# Side-chain substitutions in a nanobody directed at a DUF7716 protein

The binder covers a largely helical surface of a DUF7716 domain-containing protein from Burkholderiales. Two stretches of helix and the adjoining loops present a mixture of aromatic, aliphatic and charged side chains. None of these binders has been made or assayed, so all structures and outcomes are computed predictions.

Target sequence: MKTYRSVQDLLDELDSLDWDSALFVDHRAWMADPWHAEILLLEGDDELEDVAPGTHLPKIAKSRNMRQLFDMQTFRGIVEFERRRNSTASLADIVFAVNYYREMDDFYDPQD

Starting nanobody: EVQLVESGGGLVQAGGSLRLSCVASGITVSSSYIAWYRQPPGNERDWVATIFLSSIYYADSVKGRFTVSRDNAKNTLYLQMNSLEPEDTATYYCWDLKNDIWGQGTLVTVSS

This is the structural model for those sequences.
């Protein structure tokens, strides 16, 4: 398991992260300040499948009042799509695209 | 140029109501990620609420008392504040995530 104290620190390591992982946040903290919201990375079956009784939520995420933001495959797909469409994408552009996907279940593309 | 201008602040007695406005230019509020924050005197800026597309999120301290709405024709966001308490005394700001732009703020003072 790993904890990031900023979305920038997560993005700096993104290419080295395990595809078989998922990201968790306190959704209220994320909506309040996505720049500095704590992000929990859980990796592999031993962390992701150690769930609270009657749920699919990992115990460590639940104890921190966190919910899944995305699995790693989806999160990397969102970042890659945004960077491909906007070669100078800022941190703000990436966070916007992440939140857009949360709302629309689709990639952000303003030219559609 | 992106600009946000808050207005509607003032002095109100506890239990009263007040409606704040955030007029936007350079962005379209119906497709923007915009949040209300407040800064109590001598304290850090606190998240109040976020609106993005069809979703609205509130801080626990204001849930049930405050309501965010949009008027797309006026490109304006509103914060309806009911059942005001002295602890709601603060300068209220709107913030646009994509451009990382804050308004200048509007002061709300709730007297006991």
């Amino acid at each position: 398991m790993k904890t990031y104290r900023s979305v920038q620190d997560l993005l700096d390591e993104l290419d080295s992260l395990d595809w078989d992982s998922a990201l968790f946040v306190d959704h209220r903290a994320w909506m309040a300040d996505p720049w500095h919201a704590e992000i929990l990375l859980l990796e592999g079956d031993d962390e992701l499948e150690d769930v609270a009784p009657g749920t699919h939520l990992p115990k460590i995420a639940k104890s921190r009042n966190m919910r899944q933001l995305f699995d790693m495959q989806t999160f990397r797909g969102i970042v890659e799509f945004e960077r491909r469409r906007n070669s100078t994408a800022s941190l703000a552009d990436i966070v916007f695209a992440v939140n857009y996907y949360r709302e629309m279940d689709d990639f952000y593309d303003p030219q559609d | 140029e992106v600009q946000l201008v808050e207005s509607g602040g003032g002095l109100v007695q506890a239990g009263g109501s007040l409606r704040l406005s955030c007029v936007a230019s350079g962005i379209t509020v119906s497709s923007s990620y915009i949040a209300w924050y407040r800064q109590p005197p001598g304290n850090e800026r606190d998240w109040v609420a976020t609106i993005f597309l069809s979703s609205i999120y509130y801080a626990d301290s204001v849930k049930g008392r405050f309501t965010v709405s949009r008027d797309n024709a006026k490109n304006t966001l509103y914060l309806q504040m009911n059942s005001l308490e002295p602890e709601d005394t603060a300068t209220y700001y709107c913030w646009d995530l994509k451009n990382d732009i804050w308004g200048q703020g509007t002061l709300v003072t709730v007297s006991s």

Residues are numbered sequentially along each chain, not by an antibody scheme. All substitutions are in the binder's complementarity-determining regions (CDRs). Each variant is made from, and compared with, the running best, which is initially the starting nanobody.

## 1. Position 98

The first variant changes lysine 98 to arginine in CDR3. The lysine forms a salt bridge with target Asp93 and rests against target Phe96. The ranking is essentially unchanged, and the substitution is not kept.

Arg98 preserves both interactions and hydrogen-bonds to target Tyr108. However, it approaches the positive target Arg85, and binder Leu53 loses contact with target Tyr100, so gains and losses may cancel.

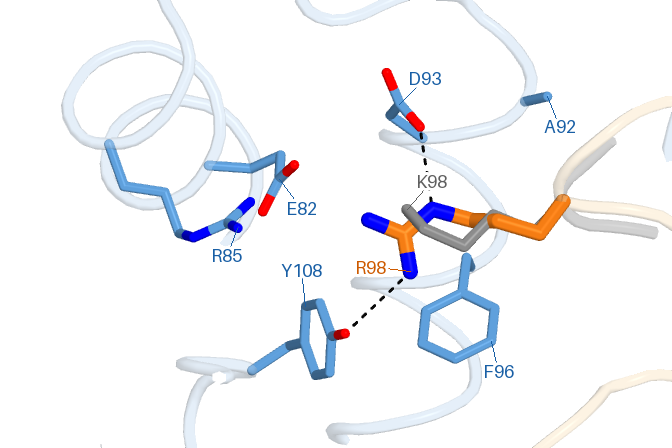
Lysine 98 to arginine near target Arg85, Asp93, Phe96 and Tyr108, with the old side chain gray, the new one orange and target residues blue. Only one of the repeated predictions is pictured each time, with dashes for its possible hydrogen bonds; the text follows the consensus of the predictions, so the two can differ.

## 2. Positions 52, 57 and 100

This variant combines phenylalanine 52 to glutamate, tyrosine 57 to tryptophan and aspartate 100 to tryptophan. In CDR2, Phe52 lies against target Phe96, Asn99, Tyr100 and Glu103, while Tyr57 touches target Met31 and hydrogen-bonds to Glu103. Asp100, in CDR3, has no consistent partner. The variant ranks far worse and is dropped.

The model cannot place it reliably. An acid in a partly aromatic site beside target Glu103 is a plausible cause, although either tryptophan could contribute.

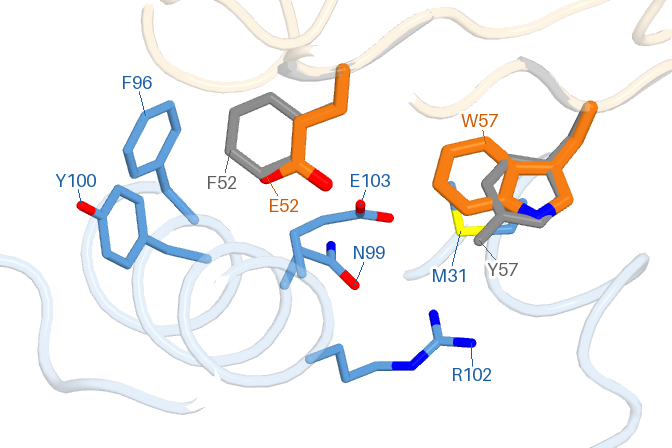
Phenylalanine 52 to glutamate and tyrosine 57 to tryptophan, overlaid on the earlier pose near target Met31, Phe96, Tyr100 and Glu103.

## 3. Position 57

Changing tyrosine 57 to valine removes the side chain that touches target Met31 and hydrogen-bonds to target Glu103. The variant ranks about level with the running best, which stands.

Val57 contacts target His27, Arg28 and Met31. Binder Ser54 gains a hydrogen bond to Glu103, while binder Leu53 loses target Tyr100. The tyrosine seems dispensable, perhaps because a neighbor can replace its polar contact.

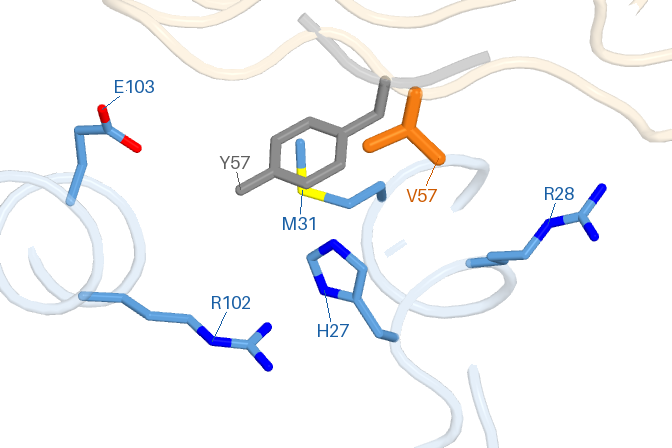
Tyrosine 57 to valine beside target His27, Arg28, Met31 and Glu103.

## 4. Positions 33, 57 and 97

Here tyrosine 33 to tryptophan and leucine 97 to phenylalanine accompany tyrosine 57 to valine. Tyr33, in CDR1, touches target Met31 and Asn99 and hydrogen-bonds to the Met31 backbone. Leu97, in CDR3, meets target Trp35, Val95 and Phe96, and Tyr57 meets Met31 and Glu103. By the model, this variant is far more likely to bind, and it becomes the running best.

Trp33 retains the tyrosine's interactions and extends to target Trp30, Pro34 and Val95. Phe97 lies against target Pro34, Trp35, Ala92 and Val95, and Val57 against Met31. Since Val57 alone was neutral, the gain probably comes from larger rings filling this hydrophobic surface, though their shares cannot be separated.

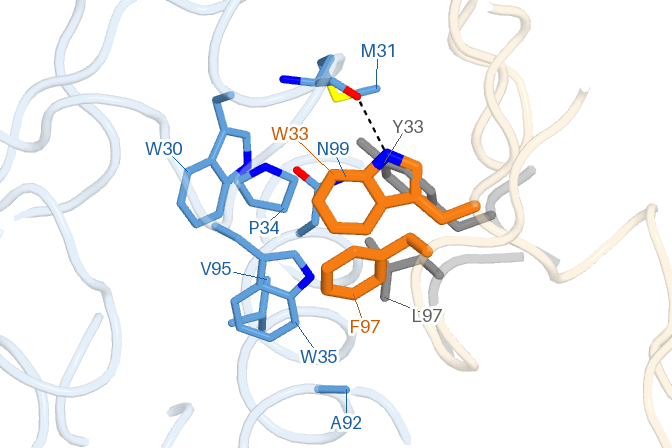
Tyrosine 33 to tryptophan and leucine 97 to phenylalanine among target Trp30, Met31, Pro34, Trp35 and Val95.

## 5. Positions 31, 50 and 58

The substitutions are serine 31 to asparagine, threonine 50 to alanine and tyrosine 58 to phenylalanine. Ser31, in CDR1, grazes target Phe96. In CDR2, Thr50 touches target Met31 and hydrogen-bonds to its backbone, while Tyr58 only brushes target Arg28. The combination ranks worse and is set aside.

Asn31 stays peripheral, and the Phe58 backbone hydrogen-bonds to Arg28. Ala50 still touches Met31 but has no hydroxyl to bond with it, which is the likeliest cost.

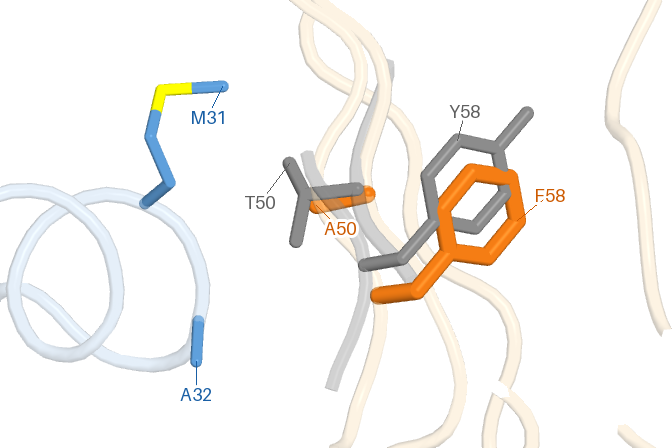
Threonine 50 to alanine and tyrosine 58 to phenylalanine, shown with target Met31 and Ala32.

## 6. Positions 31, 54 and 55

Serine 31 to threonine is combined with serine 54 to glycine and serine 55 to aspartate, the latter two in CDR2. Ser31 and Ser54 lightly touch target Phe96 and Glu103, respectively, and Ser55 hydrogen-bonds to Glu103. This variant ranks better, and all three substitutions are carried forward.

Thr31 remains marginal and Gly54 has no regular partner. Asp55 hydrogen-bonds to target His27 and touches Met31 and Glu103, despite sharing the glutamate's charge. The new bond may outweigh that repulsion, or glycine may ease the loop's turn; neither effect is isolated.

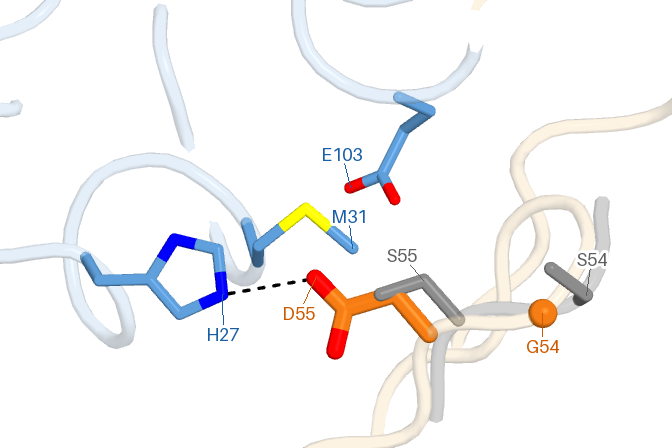
Serine 55 to aspartate and serine 54 to glycine near target His27, Met31 and Glu103.

## 7. Positions 31, 55 and 97

This variant changes threonine 31 to serine, aspartate 55 to asparagine and phenylalanine 97 to arginine. Thr31 skims target Phe96, Asp55 bonds to target His27, and Phe97 covers target Pro34, Trp35, Val95 and Phe96. The ranking is far worse, so the running best stands.

No dependable binding geometry emerges. The other substitutions being conservative, suspicion falls mainly on Arg97, which would put a charge against nonpolar side chains.

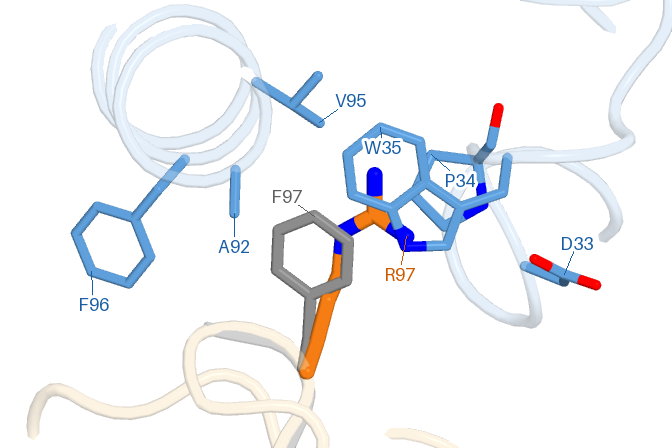
Phenylalanine 97 to arginine, overlaid on the earlier pose near target Pro34, Trp35, Val95 and Phe96.

## 8. Positions 52, 58 and 97

Phenylalanine 52 to asparagine is paired with tyrosine 58 to glutamate and phenylalanine 97 to glutamate. The phenylalanines occupy the patches around target Tyr100 and Trp35, respectively, and the Tyr58 backbone now bonds to target Arg28. The model finds the variant far less likely to bind, and it is discarded.

Its placement is uncertain. Replacing two interface rings with polar groups probably sacrifices much of the hydrophobic contact.

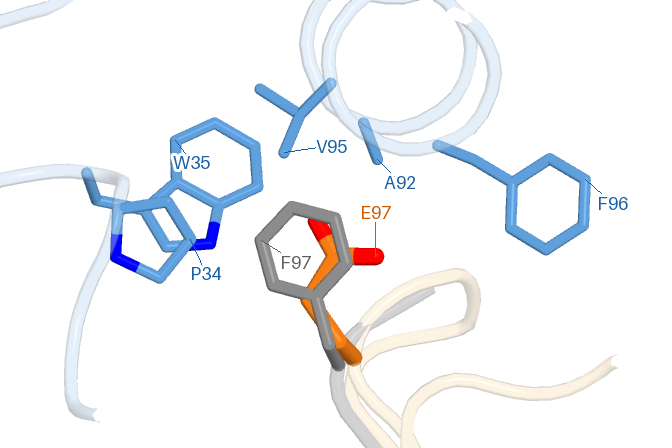
Phenylalanine 97 to glutamate, shown with target Pro34, Trp35, Ala92, Val95 and Phe96.

## 9. Position 52

The sole substitution is phenylalanine 52 to leucine, at the site formed by target Phe96, Asn99, Tyr100 and Glu103. It ranks far worse, and Phe52 stays.

The model no longer settles on a complex. Because leucine is also hydrophobic, the site appears to need the size or flat face of an aromatic ring.

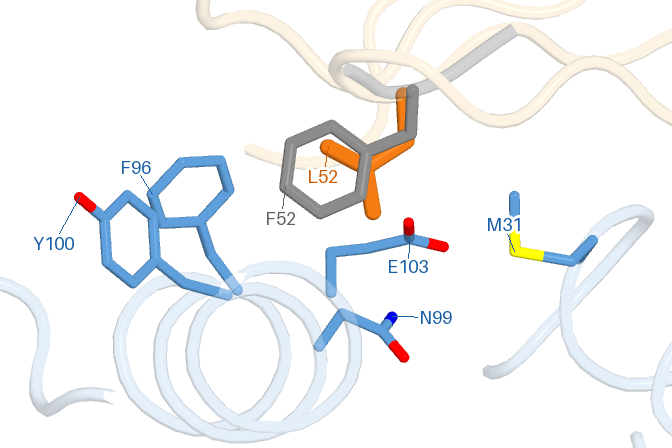
Phenylalanine 52 to leucine beside target Phe96, Asn99, Tyr100 and Glu103.

## 10. Positions 52, 97 and 98

The substitutions are phenylalanine 52 to tyrosine, phenylalanine 97 to leucine and lysine 98 to histidine. Phe52 spans target Phe96, Asn99, Tyr100 and Glu103, and Phe97 covers target Pro34, Trp35, Val95 and Phe96. Lys98 now touches only Phe96. Together they rank worse and are not kept.

Tyr52 keeps the same partners, while His98 touches target Ala92 and Phe96 and hydrogen-bonds to Asp93. Leu97 retains only Pro34. Binder Trp95 gains contact with target Trp35, but binder Trp33 and Leu53 lose Phe96 and Tyr100, respectively. Looser packing around position 97 is a likely contributor.

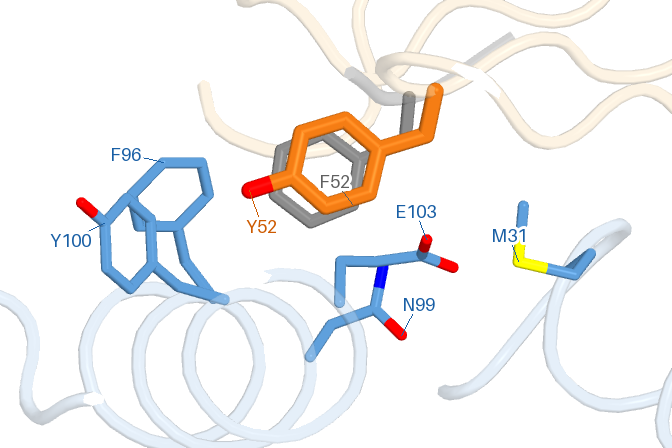
Phenylalanine 52 to tyrosine beside target Phe96, Asn99, Tyr100 and Glu103.

## 11. Positions 50, 52 and 58

This variant carries threonine 50 to isoleucine, phenylalanine 52 to methionine and tyrosine 58 to phenylalanine. Thr50 bonds to the target Met31 backbone, Phe52 lies by target Phe96 and Tyr100, and the Tyr58 backbone bonds to target Arg28. It ranks far worse and is dropped.

The model offers no trustworthy pose. Loss of the ring at 52 could suffice, as with leucine, and Ile50 also removes a hydrogen-bonding hydroxyl.

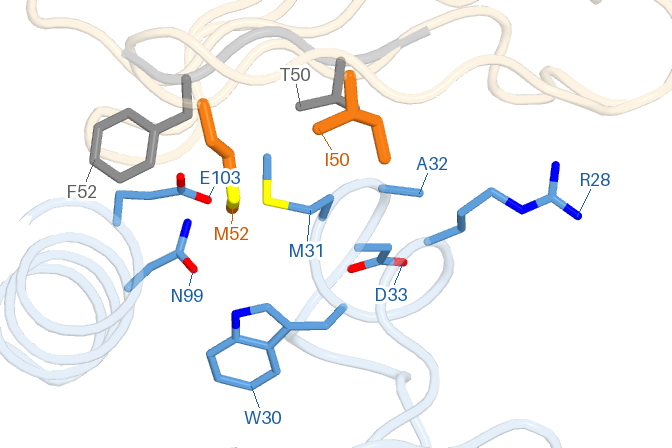
Phenylalanine 52 to methionine and threonine 50 to isoleucine, overlaid on the earlier pose near target Met31, Ala32, Asn99 and Glu103.

## 12. Position 58

Tyrosine 58 to asparagine alters a residue whose backbone hydrogen-bonds to target Arg28. The ranking hardly moves, and Tyr58 is retained.

Asn58 makes the same bond, as expected for an interaction that does not use the side chain.

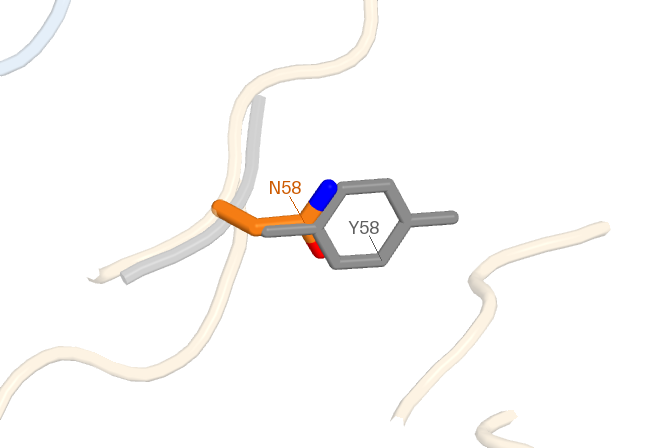
Tyrosine 58 to asparagine, with no target residue close enough to be drawn.

## 13. Position 33

The substitution is tryptophan 33 to threonine. Trp33 contacts target Trp30, Met31, Pro34, Val95, Phe96 and Asn99 and bonds to the Met31 backbone. By the model, the variant is far less likely to bind, so the tryptophan stays.

The complex cannot be modelled with confidence. Threonine is presumably too short to fill the space between the target's two helical stretches.

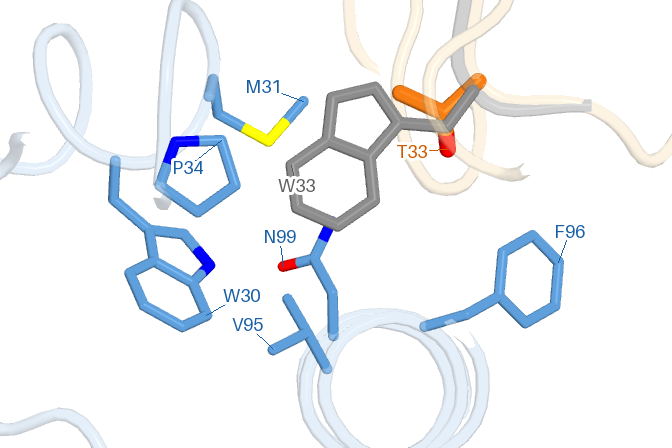
Tryptophan 33 to threonine, overlaid on the earlier pose among target Trp30, Met31, Pro34, Val95 and Phe96.

## 14. Position 31

Threonine 31 to glycine removes a side chain at the fringe of target Phe96. The two designs rank about equally, and the running best stands.

Gly31 is similarly peripheral, suggesting that this side chain contributes little.

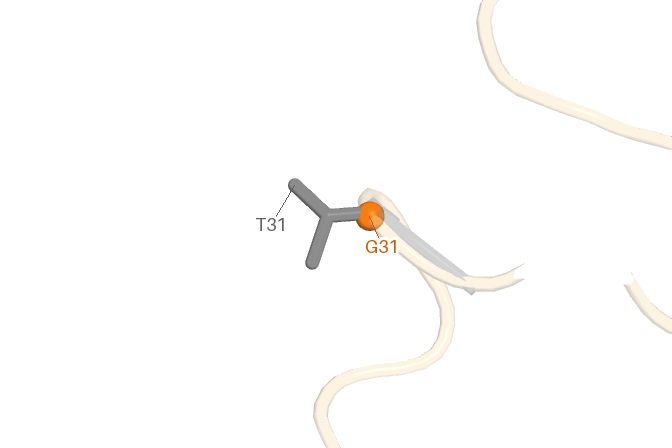
Threonine 31 to glycine, with no target residue near enough to be shown.

## 15. Position 98

Lysine 98 to arginine is now made in a design whose lysine touches target Phe96 but lacks the original salt bridge. The variant ranks better and becomes the running best.

Arg98 forms the bridge to target Asp93, contacts Phe96 and Tyr108, and hydrogen-bonds to Tyr108, although it is again near Arg85. Binder Phe97 also gains target Ala92. The contrast with variant 1 may arise because arginine here restores a missing salt bridge, whereas there it replaced an existing one.

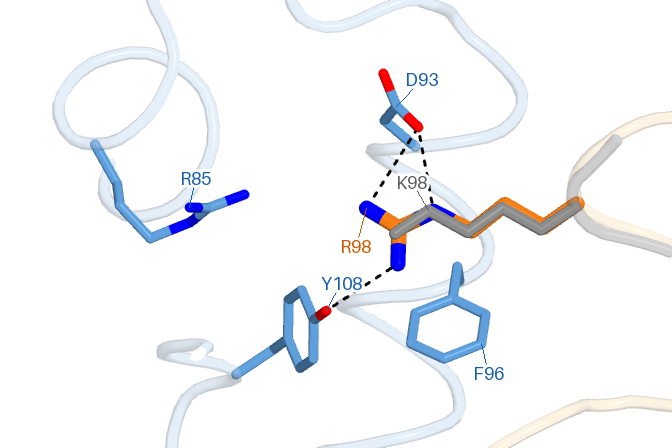
Lysine 98 to arginine among target Arg85, Asp93, Phe96 and Tyr108.

## 16. Position 33

Tryptophan 33 to arginine replaces the ring that reaches from target Trp30 and Met31 across to Val95 and Phe96. The result ranks far worse and is not kept.

No reliable pose is found. Arginine has length and hydrogen-bond donors, but its charge and flexibility probably suit this mostly nonpolar site poorly.

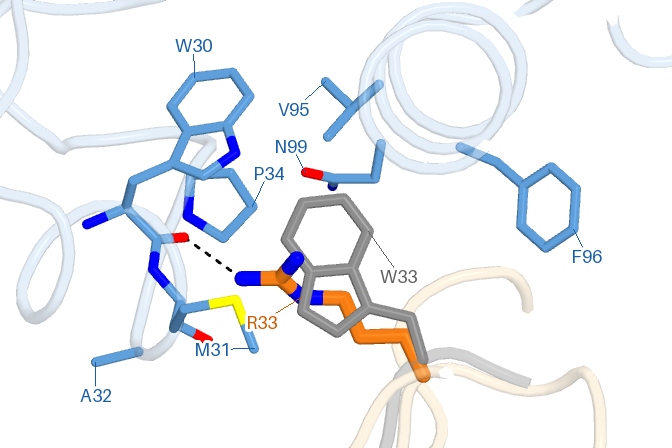
Tryptophan 33 to arginine, shown with target Trp30, Met31, Pro34, Val95 and Phe96.

## 17. Positions 31, 58 and 97

This variant combines threonine 31 to isoleucine, tyrosine 58 to methionine and phenylalanine 97 to leucine. Thr31 grazes target Phe96, the Tyr58 backbone bonds to target Arg28, and Phe97 covers target Pro34, Trp35, Ala92, Val95 and Phe96. The model rates it less likely to bind, and it is set aside.

Ile31 stays marginal, Met58 only brushes Arg28, and Leu97 keeps only Pro34. Binder Trp95 gains target Trp35, while binder Trp33 loses Phe96 and Arg98 loses its packing against Tyr108. The resemblance to variant 10 points toward Leu97, without isolating it.

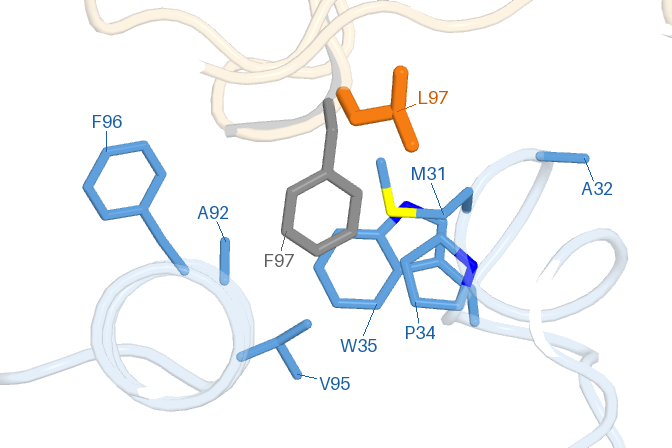
Phenylalanine 97 to leucine near target Pro34, Trp35, Ala92, Val95 and Phe96.

## The best design and what the target favors

The overall best is variant 15, which ranks far better than the starting nanobody and has a confidently predicted interface. It carries Thr31, Trp33, Gly54, Asp55, Val57, Phe97 and Arg98.

Final sequence: EVQLVESGGGLVQAGGSLRLSCVASGITVSTSWIAWYRQPPGNERDWVATIFLGDIVYADSVKGRFTVSRDNAKNTLYLQMNSLEPEDTATYYCWDFRNDIWGQGTLVTVSS

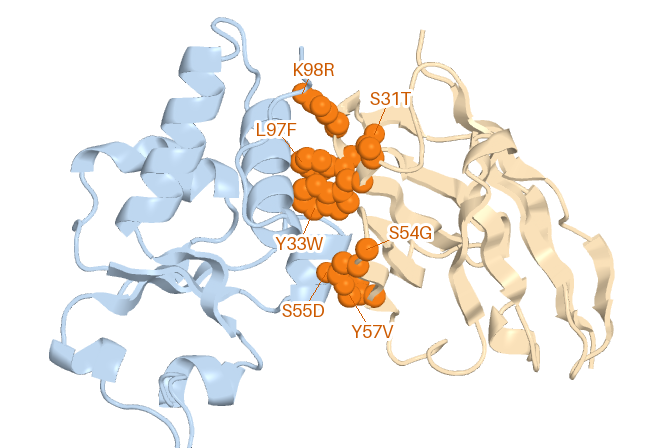
The whole final complex, with the target pale blue, the binder pale orange and side chains that differ from the start as orange spheres.

The predictions favor an aromatic core: tryptophan at binder position 33 between target Met31 and Val95, phenylalanine at 97 against target Pro34 and Trp35, and phenylalanine at 52 against target Phe96 and Tyr100. Single substitutions support 33 and 52 directly, whereas the evidence for 97 comes from combinations.

Around this core, the model prefers polar anchors. Binder Thr50 bonds to the target Met31 backbone, and Arg98 engages target Asp93 and Tyr108. Asp55, adopted together with Thr31 and Gly54, bonds to target His27 and in the final design forms a salt bridge with target Arg102. The unchanged framework adds Tyr37 and Trp47 at target Ala32, and Asp60 at target Arg28.

Binder positions 31, 57 and 58 appear more permissive. The predictions argue against small or charged residues at 33, non-aromatic residues at 52, smaller or charged residues at 97, and loss of the hydroxyl at 50.